The target was the transcriptional antiterminator Rof from the Bacteroidota/Chlorobiota group.

Target sequence: MTDYTPIACDFHDRLESWAVRREAVEVLWRAPEAEHAARTTIEDVFAKDGADWVRLGTGETVRADALVSVGGVPLAKAC

Starting antibody Fv, with heavy (HC) and light (LC) chains each numbered sequentially: VH: EVQLVQSGAEVKKPGASVKVSCKASGYTLDDYAVHWVRQAPGQGLEWIGGINLKYGALHYRRKFQGRVTMTADTSTSTVYMELSSLRSEDTAVYYCAREENGGLDYWGQGTLVTVSS VL: DVQVTQSPSSLSASVGDRVTITCRSSQSNEPYDDEPVISWYLHKPGKAPQLLIYEATNRASGVPDRFSGSGSGTDFTLTISSLQPEDFATYYCMQNQQGNLTFGQGTKVEIK

Predicted structure:
Amino acid sequence: MTDYTPIACDFHDRLESWAVRREAVEVLWRAPEAEHAARTTIEDVFAKDGADWVRLGTGETVRADALVSVGGVPLAKAC
Amino acid sequence: EVQLVQSGAEVKKPGASVKVSCKASGYTLDDYAVHWVRQAPGQGLEWIGGINLKYGALHYRRKFQGRVTMTADTSTSTVYMELSSLRSEDTAVYYCAREENGGLDYWGQGTLVTVSS
Amino acid sequence: DVQVTQSPSSLSASVGDRVTITCRSSQSNEPYDDEPVISWYLHKPGKAPQLLIYEATNRASGVPDRFSGSGSGTDFTLTISSLQPEDFATYYCMQNQQGNLTFGQGTKVEIK
């Protein structure tokens, strides 16, 4: 994970709040040369190998800095 | 028996739009992702995007974002791909295909889209 | 950049030959923590592509035993143990990374 950008603390707190509430939200994220959207739950937020990760109800586990927005809230970097 | 049947060939001018249909039978459309793949003359297979109704998920190759729209009508078991602002480079055979186990196990017959002035 | 590279780009072979085609998937799983799923396809002009192998090693329904897939990590192989006349076609590998699909450039298998 040589290019991971940490997310802001308050955005991380929002992710954990969504995970506790288990409500479906709109999640937008990027991958190399692709854009993704789903309306799904946040199943887990966890740290691994120096990065934060988000497990989605769709089954994907996505590195947090690849998020564009969750629940209409844009990703915030630099905590 | 699973089948994907696509709409017929289209001839379009540059700047127009095309909408290709893909009617699924033999399975429940909501249970599987459907992807769109094209092949231009003399070129390899190119993924355009996919729709997964089970999760409300949409996936696009970035080069097509802004020009491609994928939708579905579950009452007719049909998915659609619309490509706008057509260019001559968009001339290709367009396929829909169902995803299962990470692979594309059933394919439509293909729809030739020709873009010429 | 996501790149999936096949080798060779083309080959000439005779009926009965053993044919091996390789596929190198992307070097990075970013932004995911799981490895991609690899599948193999046969494509003839004027026909839809046909799934041969899914999940790197599993033969799809109706695919003859002469087709096999192997590999792990980033390096994968399709093998045709004894080439038949109907096997002259273009072969593609495809990487599926959580709904993000990437095809290799294809390998054309021609009659010698």
């Amino acid at each position: 994970m040589t290019d991971y950008t940490p997310i802001a603390c308050d955005f991380h707190d929002r992710l954990e709040s969504w995970a506790v509430r288990r409500e479906a939200v709109e999640v937008l994220w990027r991958a190399p040369e692709a854009e993704h959207a789903a309306r799904t739950t946040i199943e887990d937020v966890f740290a691994k190998d120096g990065a934060d990760w988000v497990r989605l109800g769709t089954g994907e586990t996505v590195r947090a800095d690849a998020l564009v927005s969750v629940g209409g809230v844009p990703l915030a970097k630099a905590c | 028996e699973v089948q994907l049947v696509q709409s017929g060939a289209e001839v379009k001018k540059p700047g127009a739009s095309v909408k290709v249909s893909c009617k699924a039978s033999g399975y429940t459309l909501d249970d599987y992702a459907v992807h769109w793949v094209r092949q231009a003359p003399g070129q390899g297979l190119e993924w355009i995007g996919g729709i997964n109704l089970k999760y409300g998920a949409l996936h696009y190759r970035r080069k097509f974002q802004g020009r491609v729209t994928m939708t579905a009508d579950t009452s007719t078991s049909t998915v659609y791909m619309e490509l706008s602002s057509l260019r001559s480079e968009d001339t290709a055979v367009y396929y829909c295909a169902r995803e299962e186990n990470g692979g594309l196990d059933y394919w439509g017959q293909g729809t030739l889209v020709t873009v010429s002035s | 950049d996501v790149q999936v590279t096949q080798s060779p780009s083309s080959l000439s072979a005779s009926v009965g030959d053993r044919v091996t085609i390789t596929c190198r998937s992307s070097q990075s799983n970013e932004p995911y923590d799981d490895e991609p799923v690899i599948s193999w396809y046969l494509h003839k002009p004027g026909k839809a592509p046909q799934l041969l192998i899914y999940e790197a090693t599993n033969r799809a329904s109706g695919v003859p035993d002469r087709f096999s897939g192997s590999g792990s990590g980033t390096d994968f192989t399709l093998t045709i143990s004894s080439l038949q006349p109907e096997d002259f076609a273009t072969y593609y590998c495809m990487q599926n990374q959580q709904g993000n699909l990437t095809f290799g450039q294809g390998t054309k298998v021609e009659i010698k």

All structures and outcomes here were computed predictions, not measurements.

## Variant 1: LC D33→L

LC D33, in CDR-L1, formed a salt bridge with target K48 and lay against target W53 and T61. LC D33→L was a predicted gain for binding, and the variant became the incumbent.

Leucine gave up the salt bridge, kept both packing contacts and added a backbone hydrogen bond with target T61. Elsewhere, LC Y32 gained contact with target H36 while a few other contacts lapsed. A nonpolar side chain probably suited the face of target W53 better than a carboxylate, which is costly to shield from water.

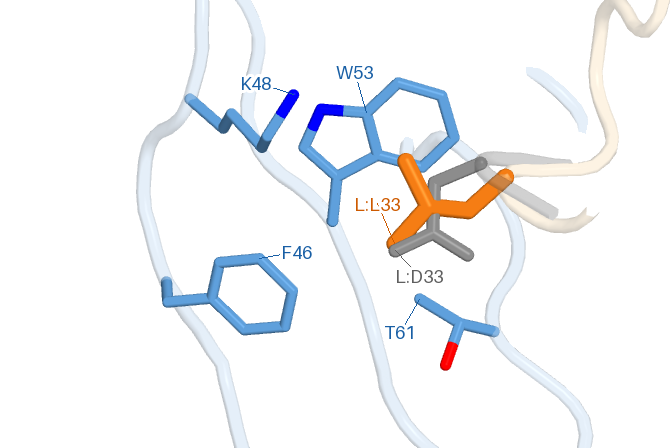
LC D33→L beside target F46, K48, W53 and T61, with the old side chain gray, the new one orange and target residues blue. Dashes in these pictures mark polar contacts in a single prediction; the text counts only contacts that most of the models share.

## Variant 2: LC N100→L

LC N100, in CDR-L3, rested against target A34. The LC N100→L variant was compared with the incumbent, and its predicted binding was judged far worse. Asparagine stayed.

The complex could not be modelled reliably, leaving no new contacts to interpret. Leucine is close to asparagine in size, so the loss of the polar amide may have mattered more than bulk.

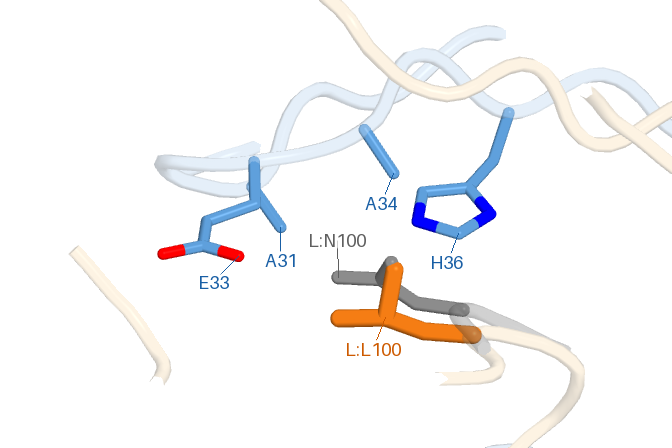
LC N100→L with target A31, E33, A34 and H36.

## Variant 3: LC Y32→H

LC Y32, in CDR-L1, touched target A31 and H36 and hydrogen-bonded to the latter. In models of the complex, the LC Y32→H variant bound much less favorably than the incumbent, and it was dropped.

No dependable binding geometry emerged. The smaller, more polar imidazole may have failed to replace the surface and reach of tyrosine, but there were no contacts to check this against.

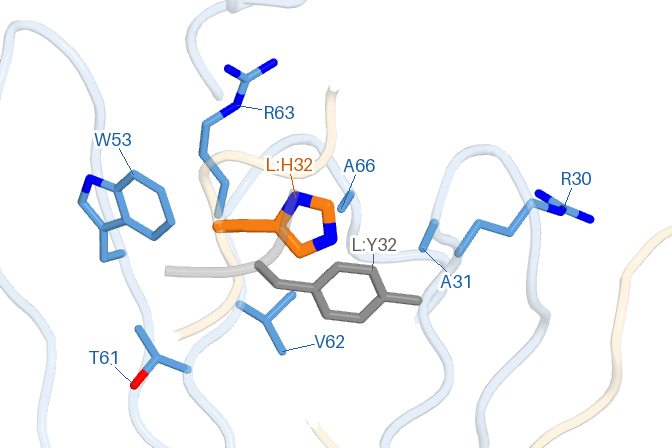
LC Y32→H with target residues including A31, W53, T61 and V62.

## Variant 4: LC L33→Y

LC L33 packed against target W53 and T61 and shared a backbone hydrogen bond with T61. The predicted effect of LC L33→Y on binding was roughly null, so leucine remained.

Tyrosine kept those contacts, reached target F46 and K48, and hydrogen-bonded to K48. The extra interactions brought no clear advantage, perhaps because accommodating the larger ring and its hydroxyl carried a cost.

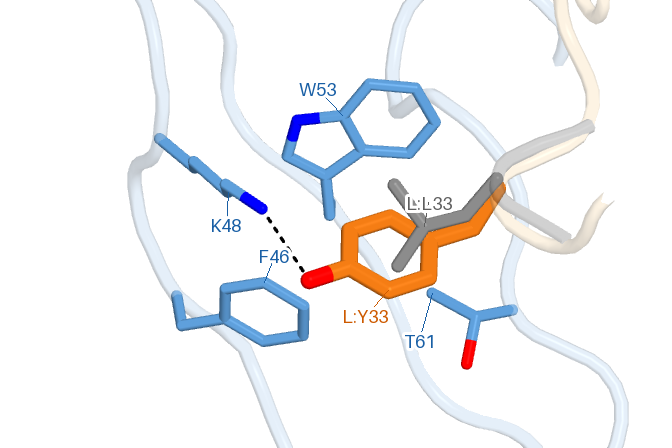
LC L33→Y with target F46, K48, W53 and T61.

## Variant 5: LC Q98→F

LC Q98, in CDR-L3, lay against target E60. Tighter binding was computed for LC Q98→F, which joined LC D33→L in the incumbent.

Phenylalanine had the same partner, target E60. Elsewhere, hydrogen bonds appeared from HC R62 to the target A34 backbone and from LC E30 to target T2, and LC P31 met target V62. Packing was lost between HC R61 and target E33 and between LC Y32 and target H36. The flat ring may have covered the methylenes of E60 better and helped settle the nearby loops.

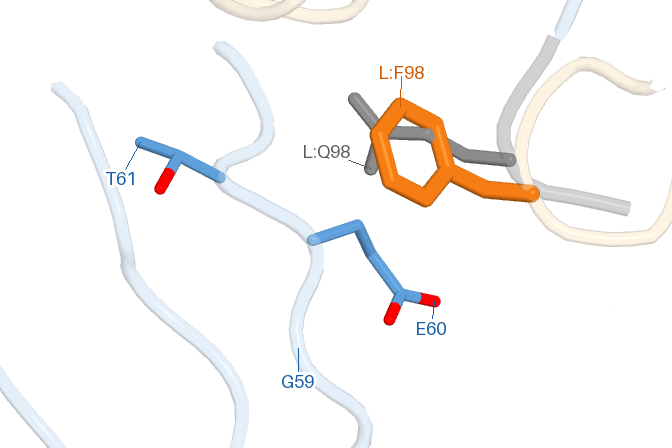
LC Q98→F with target G59, E60 and T61.

## Variant 6: HC G56→E

HC G56, in CDR-H2, only grazed target A37, A38 and R39. HC G56→E was a gain for modelled binding and was carried forward with both LC mutations.

Glutamate packed against target R39, supplying a side chain where there had been none. Its negative charge probably also suited the arginine, although no salt bridge was seen.

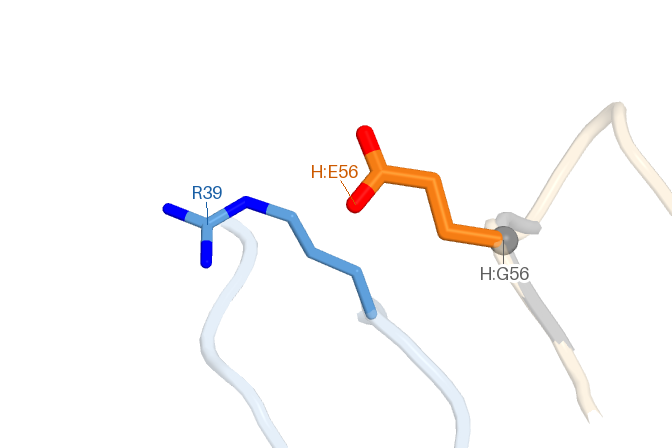
HC G56→E with target R39.

## Variant 7: LC F98→G

LC F98 leaned on target E60. Set against the incumbent, the LC F98→G variant was judged worse in predicted binding, and phenylalanine was retained.

Glycine made only marginal contact with target W29, H36 and E60, and the salt bridge from HC R61 to target E33 disappeared. Removing the ring likely cost useful packing and may have loosened CDR-L3.

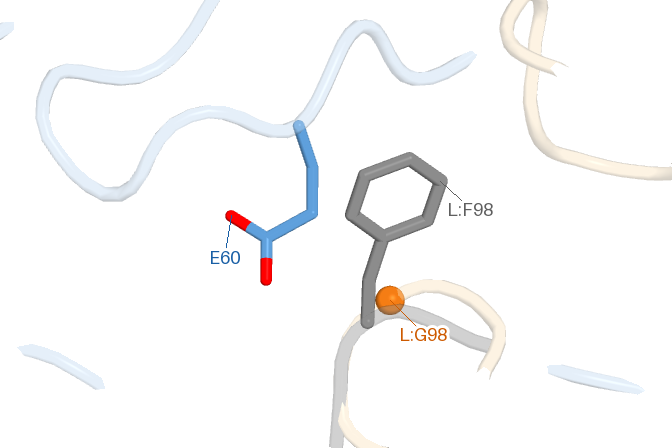
LC F98→G with target E60.

## Variant 8: LC P31→Y

LC P31, in CDR-L1, sat among target A31, V62 and A66, with a backbone hydrogen bond to target R63. In the modelled complex, the LC P31→Y variant bound less favorably than the incumbent and was set aside.

Tyrosine kept the backbone bond and the A66 contact but exchanged target A31 and V62 for P32 and R63. Contacts gained elsewhere did not compensate, and HC R62 lost its hydrogen bond to target A34. Compact proline probably fitted the small nonpolar patch better while also restraining the loop.

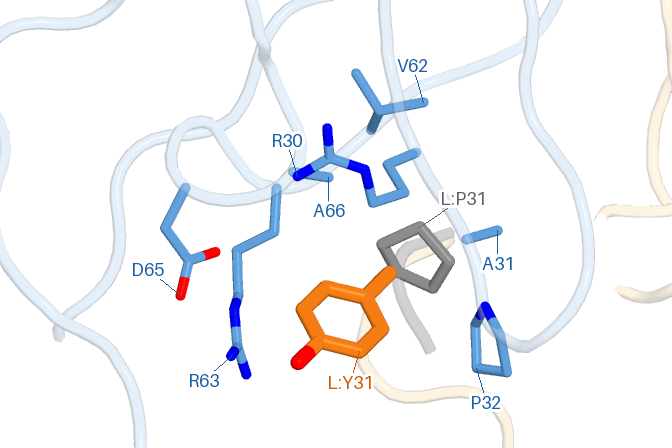
LC P31→Y with target residues including A31, P32, V62, R63 and A66.

## Variant 9: LC E30→R

LC E30, in CDR-L1, formed a salt bridge with target R63 and both touched and hydrogen-bonded to target T2. The predicted effect of LC E30→R on binding was unfavorable, so glutamate stayed.

Arginine found a salt bridge with target D3 but lost the T2 contacts and brought positive charge close to target R63. The new ion pair apparently could not make up for turning an attraction into a repulsion.

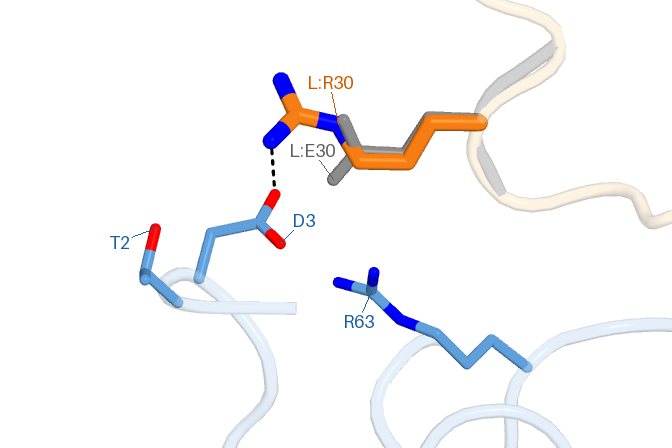
LC E30→R with target T2, D3 and R63.

## Variant 10: LC L33→M

In this incumbent, LC L33 touched target F46 and K48 as well as W53 and T61, still with its backbone bond to T61. Essentially unaltered binding was computed for LC L33→M, and the incumbent stood.

Methionine reproduced all of those contacts. A flexible nonpolar chain with enough reach seemed able to stand in for leucine.

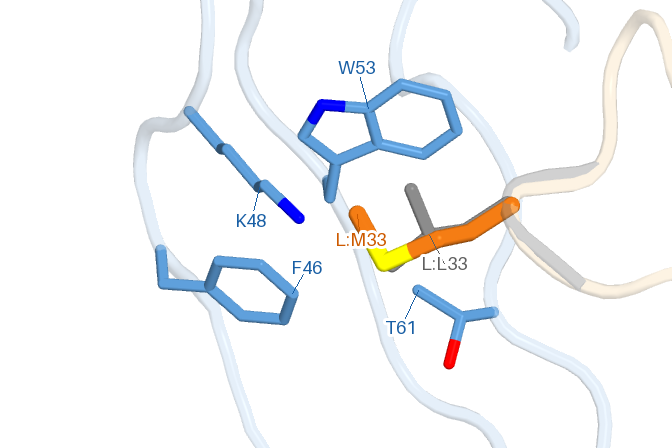
LC L33→M with target F46, K48, W53 and T61.

## Variant 11: LC L33→V

LC L33 spanned the patch formed by target F46, K48, W53 and T61. LC L33→V was a predicted loss for binding and was not kept.

Valine held on to target W53 and T61, including the backbone bond, but no longer met F46 or K48. Nonpolar character alone appeared insufficient, as this β-branched side chain was probably too short to cover the patch.

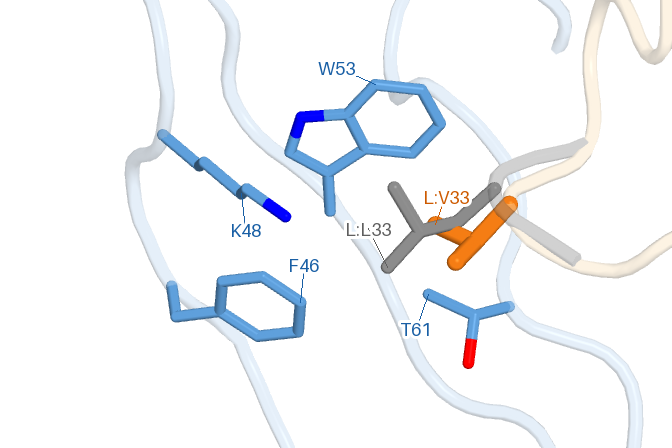
LC L33→V with target F46, K48, W53 and T61.

## Variant 12: HC L58→W

HC L58, in CDR-H2, engaged target A37 through a hydrogen bond between their backbones. The HC L58→W variant was weighed against the incumbent, and its predicted binding was judged about equivalent. Leucine was retained.

Tryptophan preserved that bond and added packing against target E35, H36 and A37, while LC Y32 lost contact with target A31. The position may have contributed mainly through its backbone, or the gains and the loss may have cancelled.

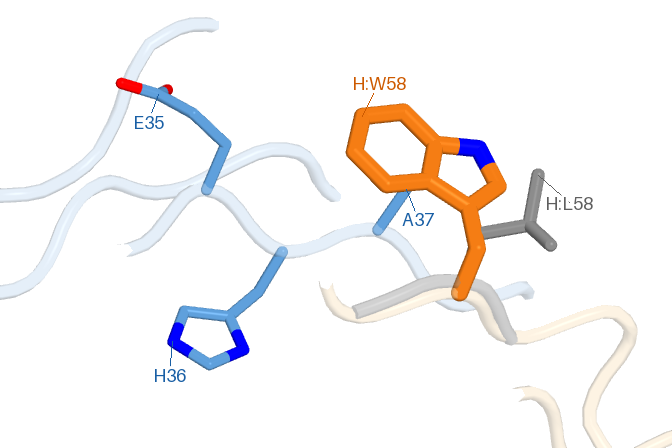
HC L58→W with target E35, H36 and A37.

## Variant 13: LC D34→N

LC D34, in CDR-L1, made only glancing contact with target T61. In models of the complex, the LC D34→N variant bound far less favorably than the incumbent, so aspartate stayed.

Asparagine touched target E60 and hydrogen-bonded to the T61 backbone. LC Y32 and LC F98 also gained packing, but LC N100 lost the hydrogen bond it made to the target P32 backbone in the incumbent. These contacts did not readily explain so large a drop. The aspartate's charge may have helped to position the LC loops.

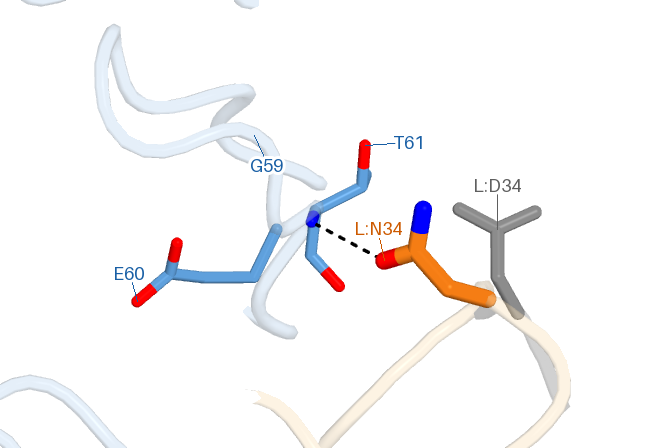
LC D34→N with target G59, E60 and T61.

## Variant 14: LC N100→V

LC N100 hydrogen-bonded to the backbone of target P32 and rested on target A34. The predicted effect of LC N100→V on binding was strongly unfavorable, and the mutation was discarded.

Valine packed against target A34 and H36 but could not donate the hydrogen bond. HC H59 and HC R61 gained packing, while LC Y32 lost target A31. Together with the leucine variant, this suggested that the position needed its polar amide more than added nonpolar surface.

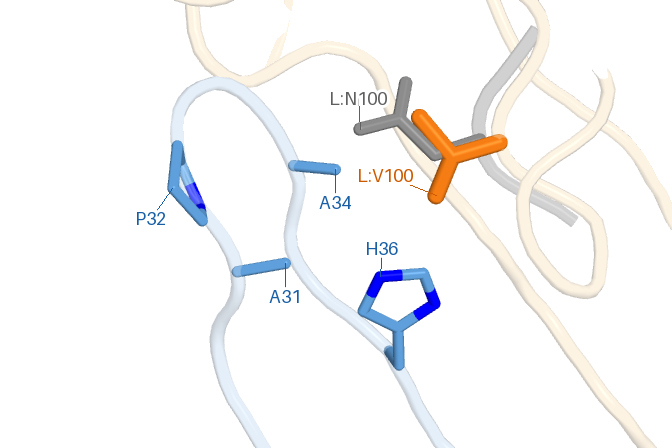
LC N100→V with target A31, P32, A34 and H36.

## Variant 15: LC F98→L

The ring of LC F98 lay against target E60. Much weaker binding was computed for LC F98→L, leaving the incumbent unchanged.

Leucine still touched target E60, while LC Y32 gained packing with target W29 and LC D34 a hydrogen bond to the target T61 backbone. The contacts did not account for the loss, or for its being larger than with glycine. Since phenylalanine outranked glutamine, glycine and leucine, aromatic shape seemed more important than hydrophobicity alone.

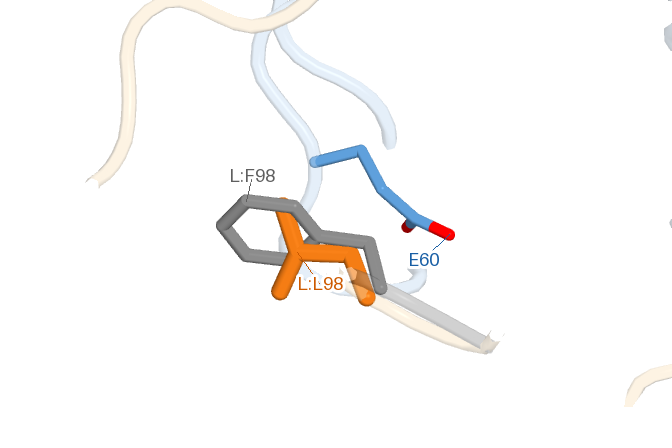
LC F98→L with target E60.

## Variant 16: LC L33→Y

LC L33→Y was tried again, now with LC Q98→F/HC G56→E in place and leucine already touching target F46, K48, W53 and T61. The mutation was a predicted loss for binding, and leucine stayed.

Tyrosine made the same contacts as before, including its hydrogen bond to target K48. With leucine now covering the whole patch, the ring may have had less to offer in return for its bulk. The earlier tie thus did not carry over to this background.

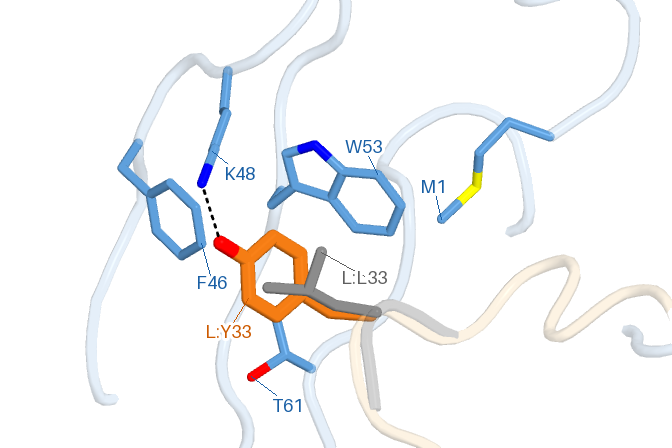
LC L33→Y with target M1, F46, K48, W53 and T61.

## Variant 17: LC L33→T

LC L33 reached from target W53 and T61 across to F46 and K48. When the LC L33→T variant was compared with the incumbent, its predicted binding was judged worse, and it was not adopted.

Like valine, threonine kept target W53, T61 and the backbone bond while losing F46 and K48. The matching results for two similarly shaped residues pointed to short reach as the likely cause.

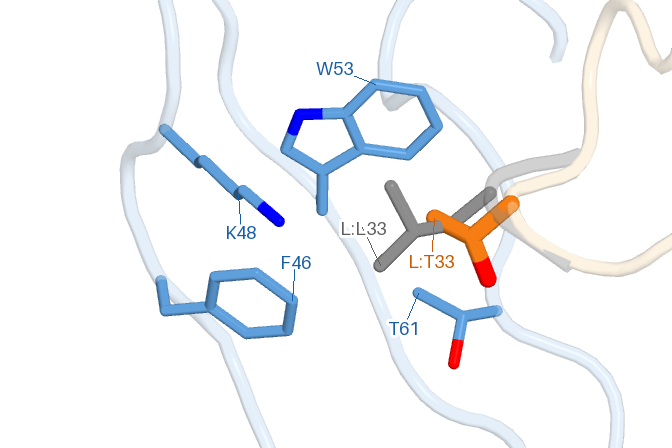
LC L33→T with target F46, K48, W53 and T61.

## Variant 18: LC L33→N

LC L33 presented a nonpolar surface to target F46, K48, W53 and T61. In the modelled complex, the LC L33→N variant bound much less favorably than the incumbent and was rejected.

Asparagine retained the target W53 and T61 contacts and hydrogen-bonded to K48, but no longer packed against F46 or K48. Among other shifts, LC Y32 lost target E60 and LC N100 lost its bond to target P32. As with the starting aspartate, a polar link to the lysine seemed a poor substitute for nonpolar packing.

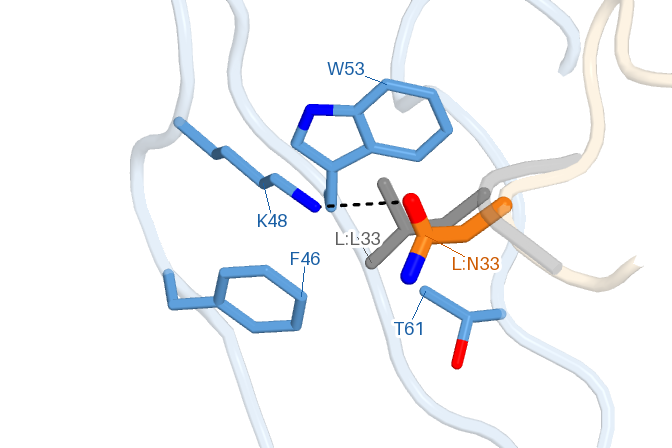
LC L33→N with target F46, K48, W53 and T61.

## The final design and what Rof favored

The best design overall was variant 6, carrying HC G56→E/LC D33→L/LC Q98→F. Its predicted binding was far better than that of the start, and its interface was modelled with confidence.

Final sequence: VH: EVQLVQSGAEVKKPGASVKVSCKASGYTLDDYAVHWVRQAPGQGLEWIGGINLKYEALHYRRKFQGRVTMTADTSTSTVYMELSSLRSEDTAVYYCAREENGGLDYWGQGTLVTVSS VL: DVQVTQSPSSLSASVGDRVTITCRSSQSNEPYLDEPVISWYLHKPGKAPQLLIYEATNRASGVPDRFSGSGSGTDFTLTISSLQPEDFATYYCMQNQFGNLTFGQGTKVEIK

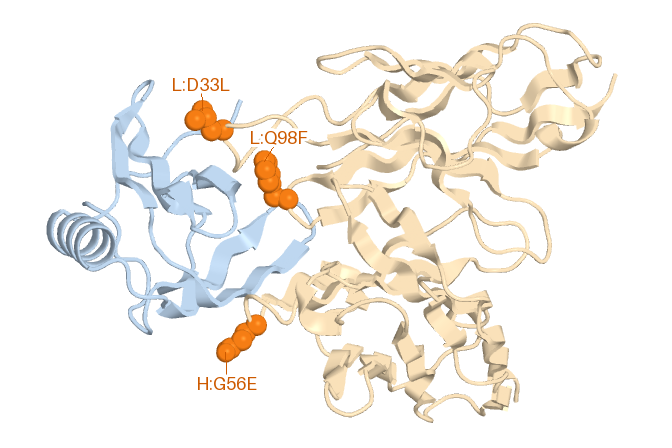
The whole final complex, with the target pale blue, the binder pale orange and the side chains that differ from the start as orange spheres.

In CDR-L1, the predictions favored an acid at LC 30 facing target R63, compact proline at LC 31 against target A31, V62 and A66, and tyrosine at LC 32, which in the final model hydrogen-bonded to target W29. LC 33 did best with leucine or methionine, nonpolar and long enough to span target F46, K48, W53 and T61. Aspartate was preferred at LC 34 despite little direct contact. In CDR-L3, they favored an aromatic ring at LC 98 against target E60 and asparagine at LC 100 to bond with the target P32 backbone.

On the HC side, the predictions favored glutamate over glycine at HC 56, beside target R39. HC Y55, L58 and Y60 paired through their backbones with target R39, A37 and E35, and extra bulk at HC 58 brought no clear benefit. HC R61 and R62 formed salt bridges with target E33 and E35, though neither was varied.

The predictions disfavored positive charge at LC 30, a bulky ring at LC 31, histidine at LC 32, short polar or β-branched residues at LC 33, and asparagine at LC 34. They also went against removing the ring at LC 98 or making LC 100 aliphatic. Tyrosine at LC 33 was at best neutral, so added contacts alone were a poor guide to predicted binding.